Side-chain changes in a nanobody against a DinB-like protein

The target is a DinB-like domain-containing protein from Bacillota, and the sequence shown may be one domain of it. The site centres on a loop rich in hydrophobic residues, together with neighbouring helices.

Target sequence: MSEYLFDQLKVVRNNTLNAVKGLSENQVDKIPAGFNNNIRWNLGHIYLVQERFAFGFTEIPMLLPEGFLGLFGKDTKPSDWTIQPPSLNELIKLLEDQTDRIQEAFKERLDEVLAAPWTMPSGLTLKTVREFLTFSMYHEGMHVQAIKFLHRFGS

Starting nanobody (VHH) sequence: EVQLVESGGGLVQPGRSLTLSCAASGFIASSKEMGWYRQAPGKQRELVAAIRRKHRNYIDSVRGRFTISRDNAKNSIYLQMNSLRPEDTALYYCARIDVGPSFLTTKIYWGQGTQVTVSS

In silico complex, binder last:
């Protein structure tokens, strides 16, 4: 059964991928004046947070390349990096594969109630896979807008 | 302290199969995440497959060809690699992946690696 939520996830992800289409490694590394991160960081952060929301909280193994939490986690920034981050092409491949993995894992399980619901700082409690994935689209959207600003002001 | 020892690597022709094994020196609960990483020459180490309890996840390039499995009685995990391709050539590492609270931190404990070479 095709589920509308997976179509929405694909549209959101396509917006992310389109925002970086044709960019060079140098363009994604720029940190414009007034910013604390770059396009590369935002792409890795989108991937990481989606792995947490889709797989971490549902107790399915996250597919995190070595060092991702130290590179792209909460409170990280490019100026603190001590290992080489993934290339733009590698990040694009991870982001492309992720949407298909999510659909395959959850096409029959969206309304499954999780054993450990999570309450956000805002007070919202997320209880089902559907609720986690729905919120994840808002999170990705915020970072796509950050990418667009970084591109605009890094030119 | 847990040691991870990989075995089963070797030189094979394209299209053939190999099974990698990883034995742990101490007990590893089935709820602990274990995985296989690989590192091709000149590339960063990439996660290939992971398992926690009965749940498995694979990167796209190996899905349908590789199968990760776990034998809790033997404290071992395996990677069945079918339809091998030259691009699968890499040093393969077994790993225990300790994920911290709310998945904000990860500590990875590595084996020494086993070489897989797929010659064309």

Every structure and every effect on binding described here comes from a computer model's assessment of the interface, and none is measured. Residues are numbered sequentially along each chain, without an antibody numbering scheme.

At the start, the binder's CDR1 and CDR2 gather around target E59, I60, P61 and L63. Its CDR3 reaches target R52, G56, F57, M62 and L69, while its framework R45 forms a salt bridge with target E66. Each mutant is made from, and compared with, the parent sequence, meaning the best design so far.

The first change is R52Y in the binder's CDR2, and the predicted verdict is strongly destabilizing for binding. The arginine rests against target E59 and P61, whereas with tyrosine the model cannot place the binder reliably. A rigid, neutral ring may be a poor substitute for a flexible, positive chain beside a glutamate. The parent sequence stays.

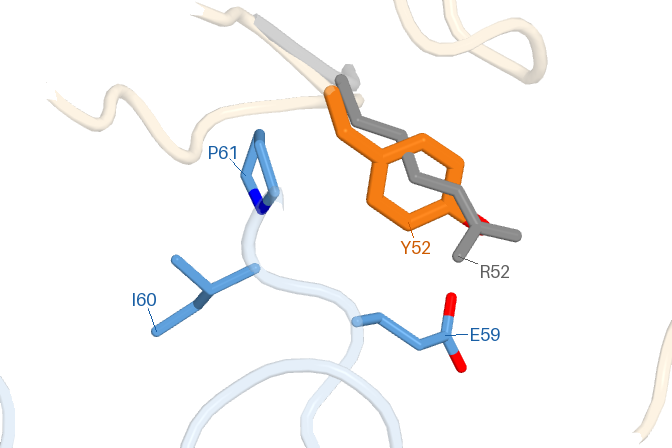
Binder R52Y laid onto the parent's pose, with the old side chain gray, the new one orange and target E59, I60 and P61 blue. Dashes in these pictures mark polar contacts in a single prediction; the description keeps to bonds found in a majority of the models.

Provided V99Y is present in CDR3, the binder's hold on the target is predicted to tighten. Valine only grazes target M62, but tyrosine lies against both M62 and L69, and binder S102 gains a hydrogen bond to target W118. The larger side chain plausibly covers hydrophobic surface that valine cannot reach. This mutant becomes the parent sequence.

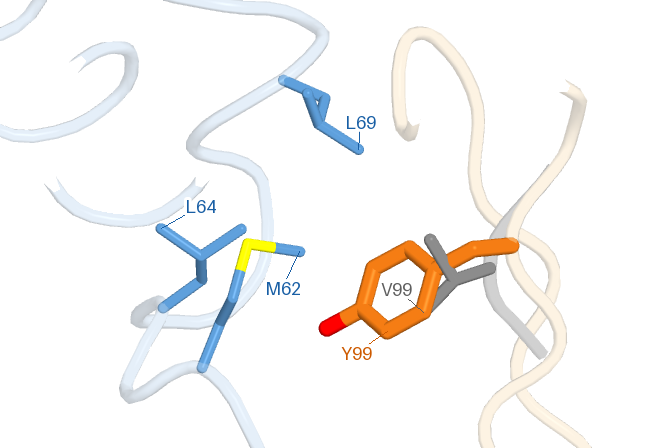
Binder V99Y with target M62, L64 and L69.

Per the model, Y58L in CDR2 probably does not alter affinity. Tyrosine and leucine both just brush target L63, suggesting that the ring contributes little here. The change is not kept.

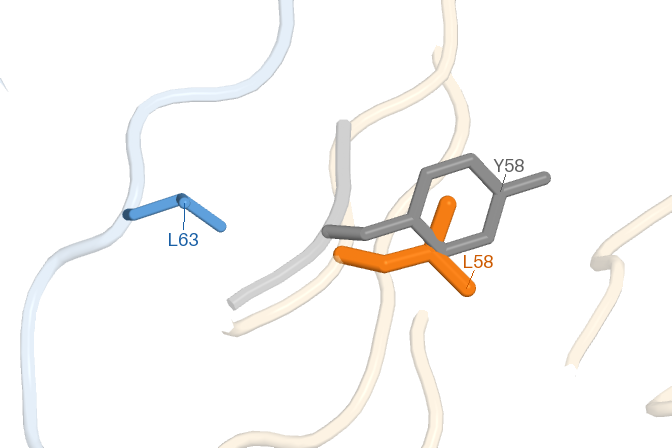
Binder Y58L beside target L63.

For S102V in CDR3, the computed verdict is weaker binding. The backbone hydrogen bond to target R52 survives, and valine sits against target F57 and W118, but the hydrogen bond to W118 disappears. Nonpolar contact apparently does not repay that loss, and serine stays.

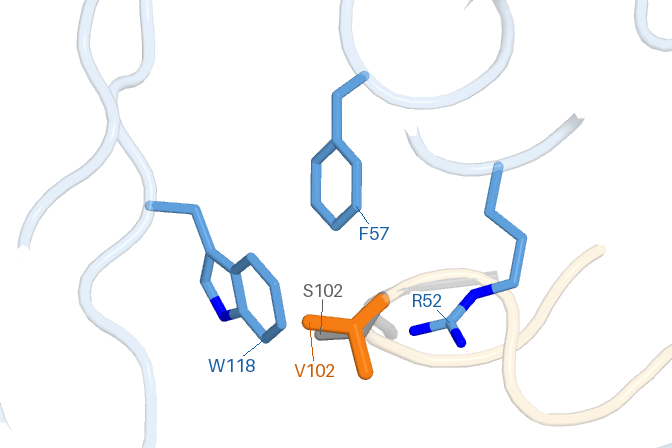
Binder S102V with target R52, F57 and W118.

With R52F in the binder, its hold is expected to loosen sharply. In the current parent sequence, this arginine touches target E59 and P61 and also hydrogen bonds to the backbone of target G56. Phenylalanine offers neither charge nor a side-chain donor, which may be why no dependable pose emerges. The mutant is set aside.

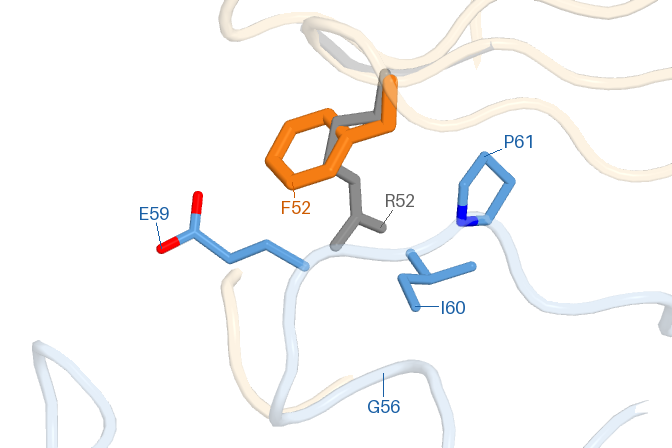
Binder R52F laid onto the parent's pose, with target G56, E59, I60 and P61.

According to the model, R56L in CDR2 probably lowers affinity a great deal. Arginine scarcely reaches target P61, and leucine makes only glancing contact with target I60 and P61. These contacts do not explain so large a loss. Arginine is retained.

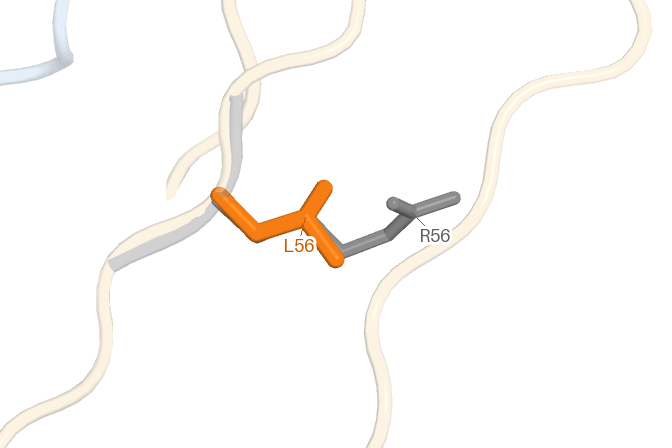
Binder R56L, with no target residue close enough to be drawn.

The next change is R52Y again, now alongside binder Y99, and the prediction is strongly destabilizing for binding. Arginine's bond to the target G56 backbone and its contacts with E59 and P61 give way to an uncertain placement of the binder. The improved CDR3 evidently does not compensate, and the parent sequence stands.

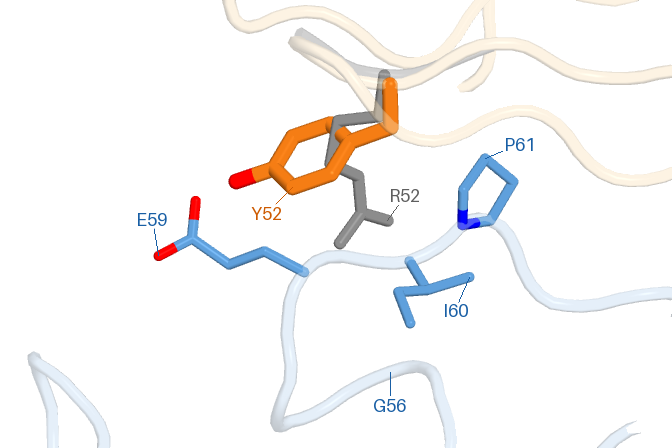
Binder R52Y laid onto the parent's pose, with target G56, E59, I60 and P61.

Provided CDR2 carries N57L, the modelled hold on the target tightens. Asparagine hydrogen bonds to the backbone of target P61 and touches L63, while leucine gives up that bond and nestles against both residues. Elsewhere, binder L104 gains contact with target R52, binder L47 leaves target L63, and binder R63 no longer sits near the like-charged target R101. A better hydrophobic match is a likely reason, perhaps helped by reduced repulsion. This mutant becomes the parent sequence.

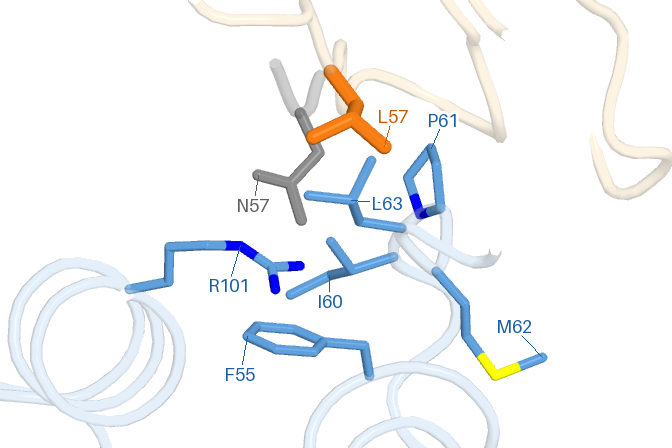
Binder N57L with target F55, I60, P61, M62, L63 and R101.

Per the model, L57V probably leaves affinity about where it is. Valine keeps the contacts with target P61 and L63, and binder L47 returns to L63. Either aliphatic side chain seems to suit this patch, and leucine is carried forward.

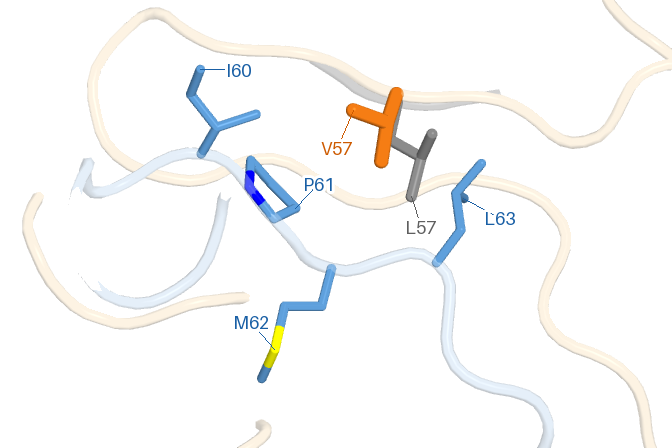
Binder L57V with target I60, P61, M62 and L63.

The change F103N in CDR3 is computed to destabilize binding. Phenylalanine spans target R52, G56, F57 and M62. Asparagine keeps R52 and G56, adding a backbone hydrogen bond to R52, but loses F57 and M62, while binder Y99 comes away from target L69. The ring probably matters because it covers the hydrophobic part of this surface, and it stays.

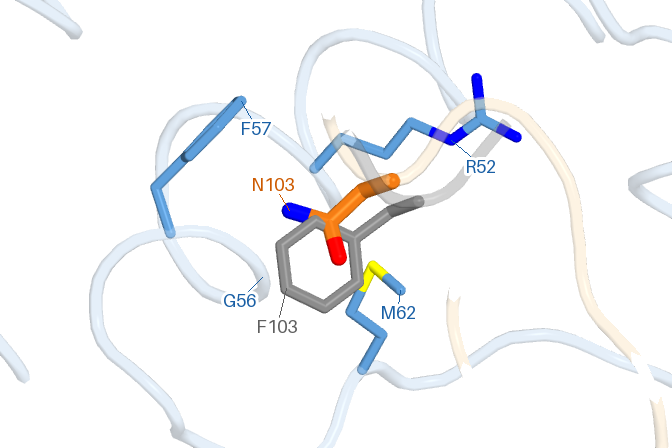
Binder F103N with target R52, G56, F57 and M62.

With E33K in CDR1, the binder's grip is predicted to loosen greatly. Glutamate lies against target P61, and the lysine mutant yields no trustworthy pose. Reversing the charge may disturb the binder's already positive CDR2, although the contacts do not establish this. The change is dropped.

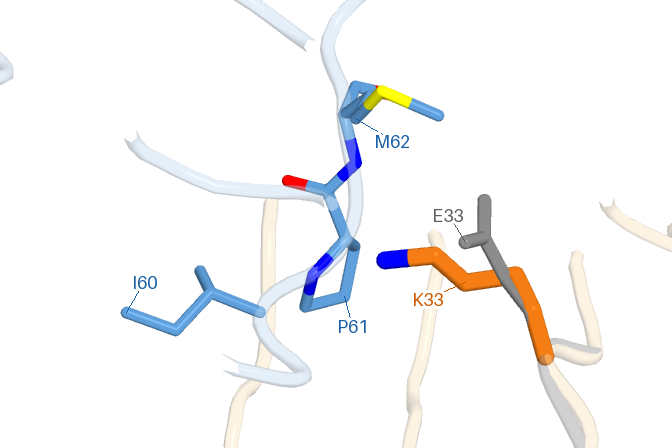
Binder E33K laid onto the parent's pose, with target I60, P61 and M62.

The model indicates that binder R52K probably boosts affinity. Lysine remains against target E59 and P61, but the hydrogen bond to the target G56 backbone goes, as does the packing of binder R53 against E59. Those losses do not explain the gain. They do suggest that the aromatic mutants suffer from their shape or lack of charge more than from the missing bond. This mutant becomes the parent sequence.

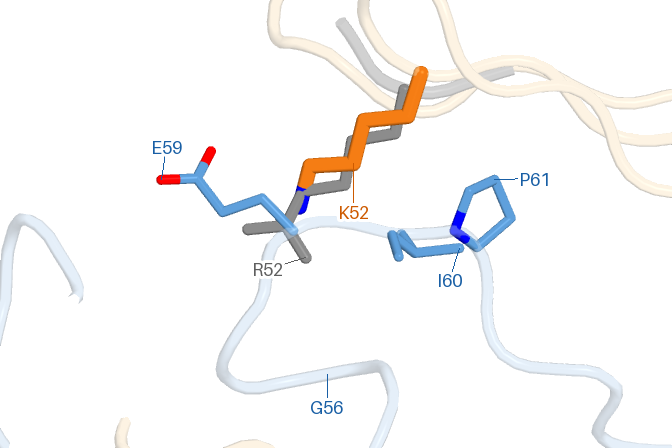
Binder R52K with target G56, E59, I60 and P61.

For S102N, the predicted verdict is neutral for binding. Asparagine preserves the backbone hydrogen bond to target R52, still touches and hydrogen bonds to target W118, and adds contact with F57. Valine also reaches F57 yet fares worse, so the bond to W118 looks like the useful feature. Serine remains.

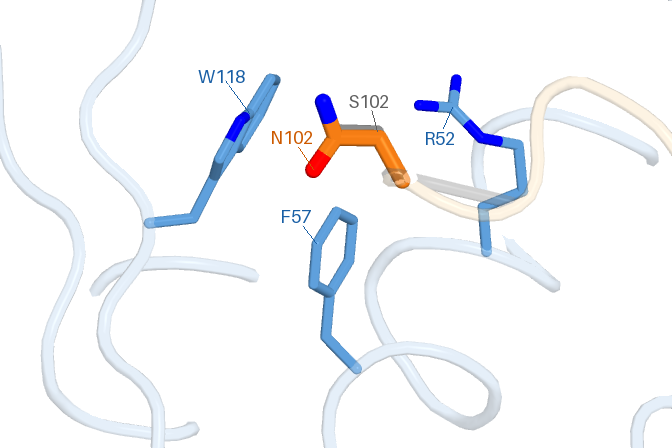
Binder S102N with target R52, F57 and W118.

Provided E33I is present, the binder's hold is expected to loosen. Isoleucine loses glutamate's contact with target P61 and finds no stable replacement. Binder Y99 gains contact with target L64, but binder S102 no longer lies against W118. Together with the lysine result, this suggests that glutamate's charge or shape matters, and it is kept.

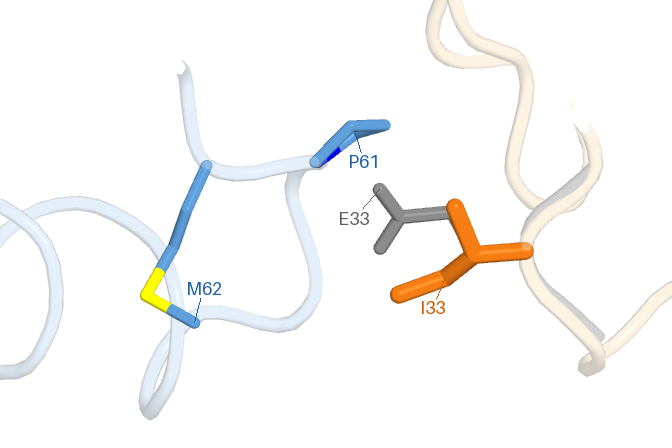
Binder E33I with target P61 and M62.

Per the model, H55I in CDR2 probably lowers affinity. Histidine touches target I60, and isoleucine touches both I60 and P61. The added contact does not account for the decline, though a branched side chain might fit this turn awkwardly. The parent sequence is unchanged.

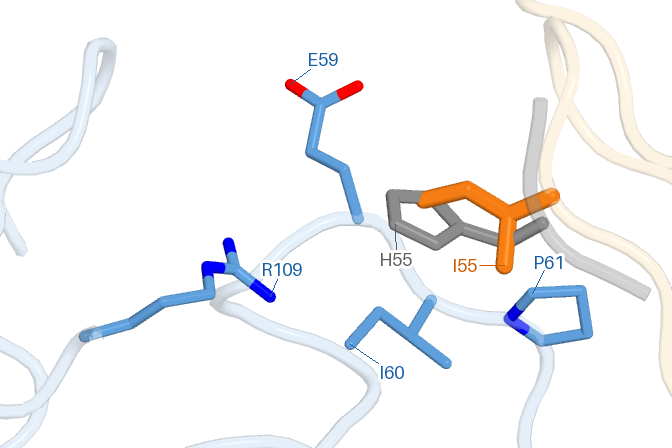
Binder H55I with target E59, I60, P61 and R109.

The change H55A is computed to be neutral for binding. Alanine still meets target I60, although binder S102 loses its packing against target W118. The histidine ring therefore seems dispensable, which points to isoleucine itself as the problem in the previous mutant. With no gain, histidine stays.

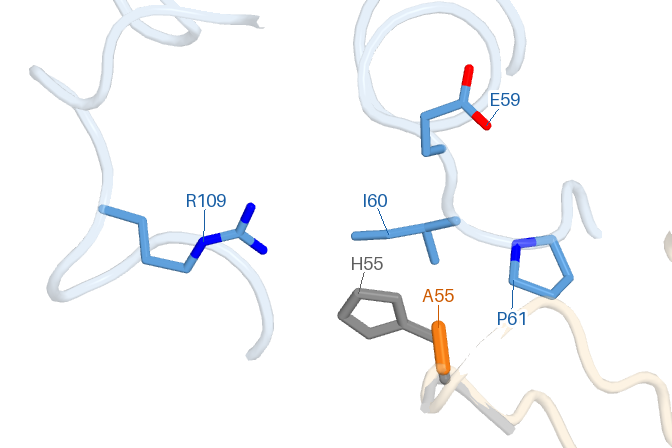
Binder H55A with target E59, I60, P61 and R109.

The best design overall carries R52K, N57L and V99Y. It is predicted to bind far better than the start, and its interface is modelled with confidence.

Final sequence: EVQLVESGGGLVQPGRSLTLSCAASGFIASSKEMGWYRQAPGKQRELVAAIKRKHRLYIDSVRGRFTISRDNAKNSIYLQMNSLRPEDTALYYCARIDYGPSFLTTKIYWGQGTQVTVSS

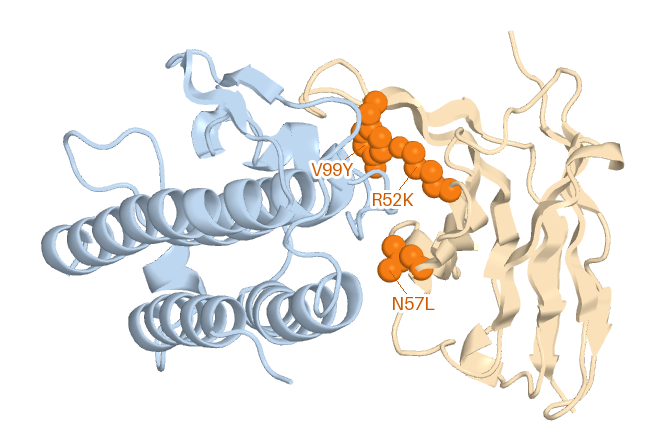
The whole final complex, with the target pale blue, the binder pale orange and the side chains changed by R52K, N57L and V99Y as orange spheres.

The predictions favor a binder that covers the target's hydrophobic loop and its surroundings. That means leucine or valine at binder position 57 against target P61 and L63, tyrosine at 99 across target M62 and L69, and phenylalanine at 103 over target F57 and M62. They also favor a flexible, positive side chain at binder position 52 beside target E59, with lysine ahead of arginine, and serine or asparagine at 102 to hydrogen bond with target W118. Salt bridges from binder R45 to target E66 and from binder R53 to target E59 persist, though no mutant tests them.

Within the binder, the predictions argue against tyrosine or phenylalanine at 52, isoleucine at 55, valine at 102 and asparagine at 103, while tolerating alanine at 55 and leucine at 58. They also favor keeping binder E33 and R56, which touch little of the target yet are costly to replace in the mutants tried.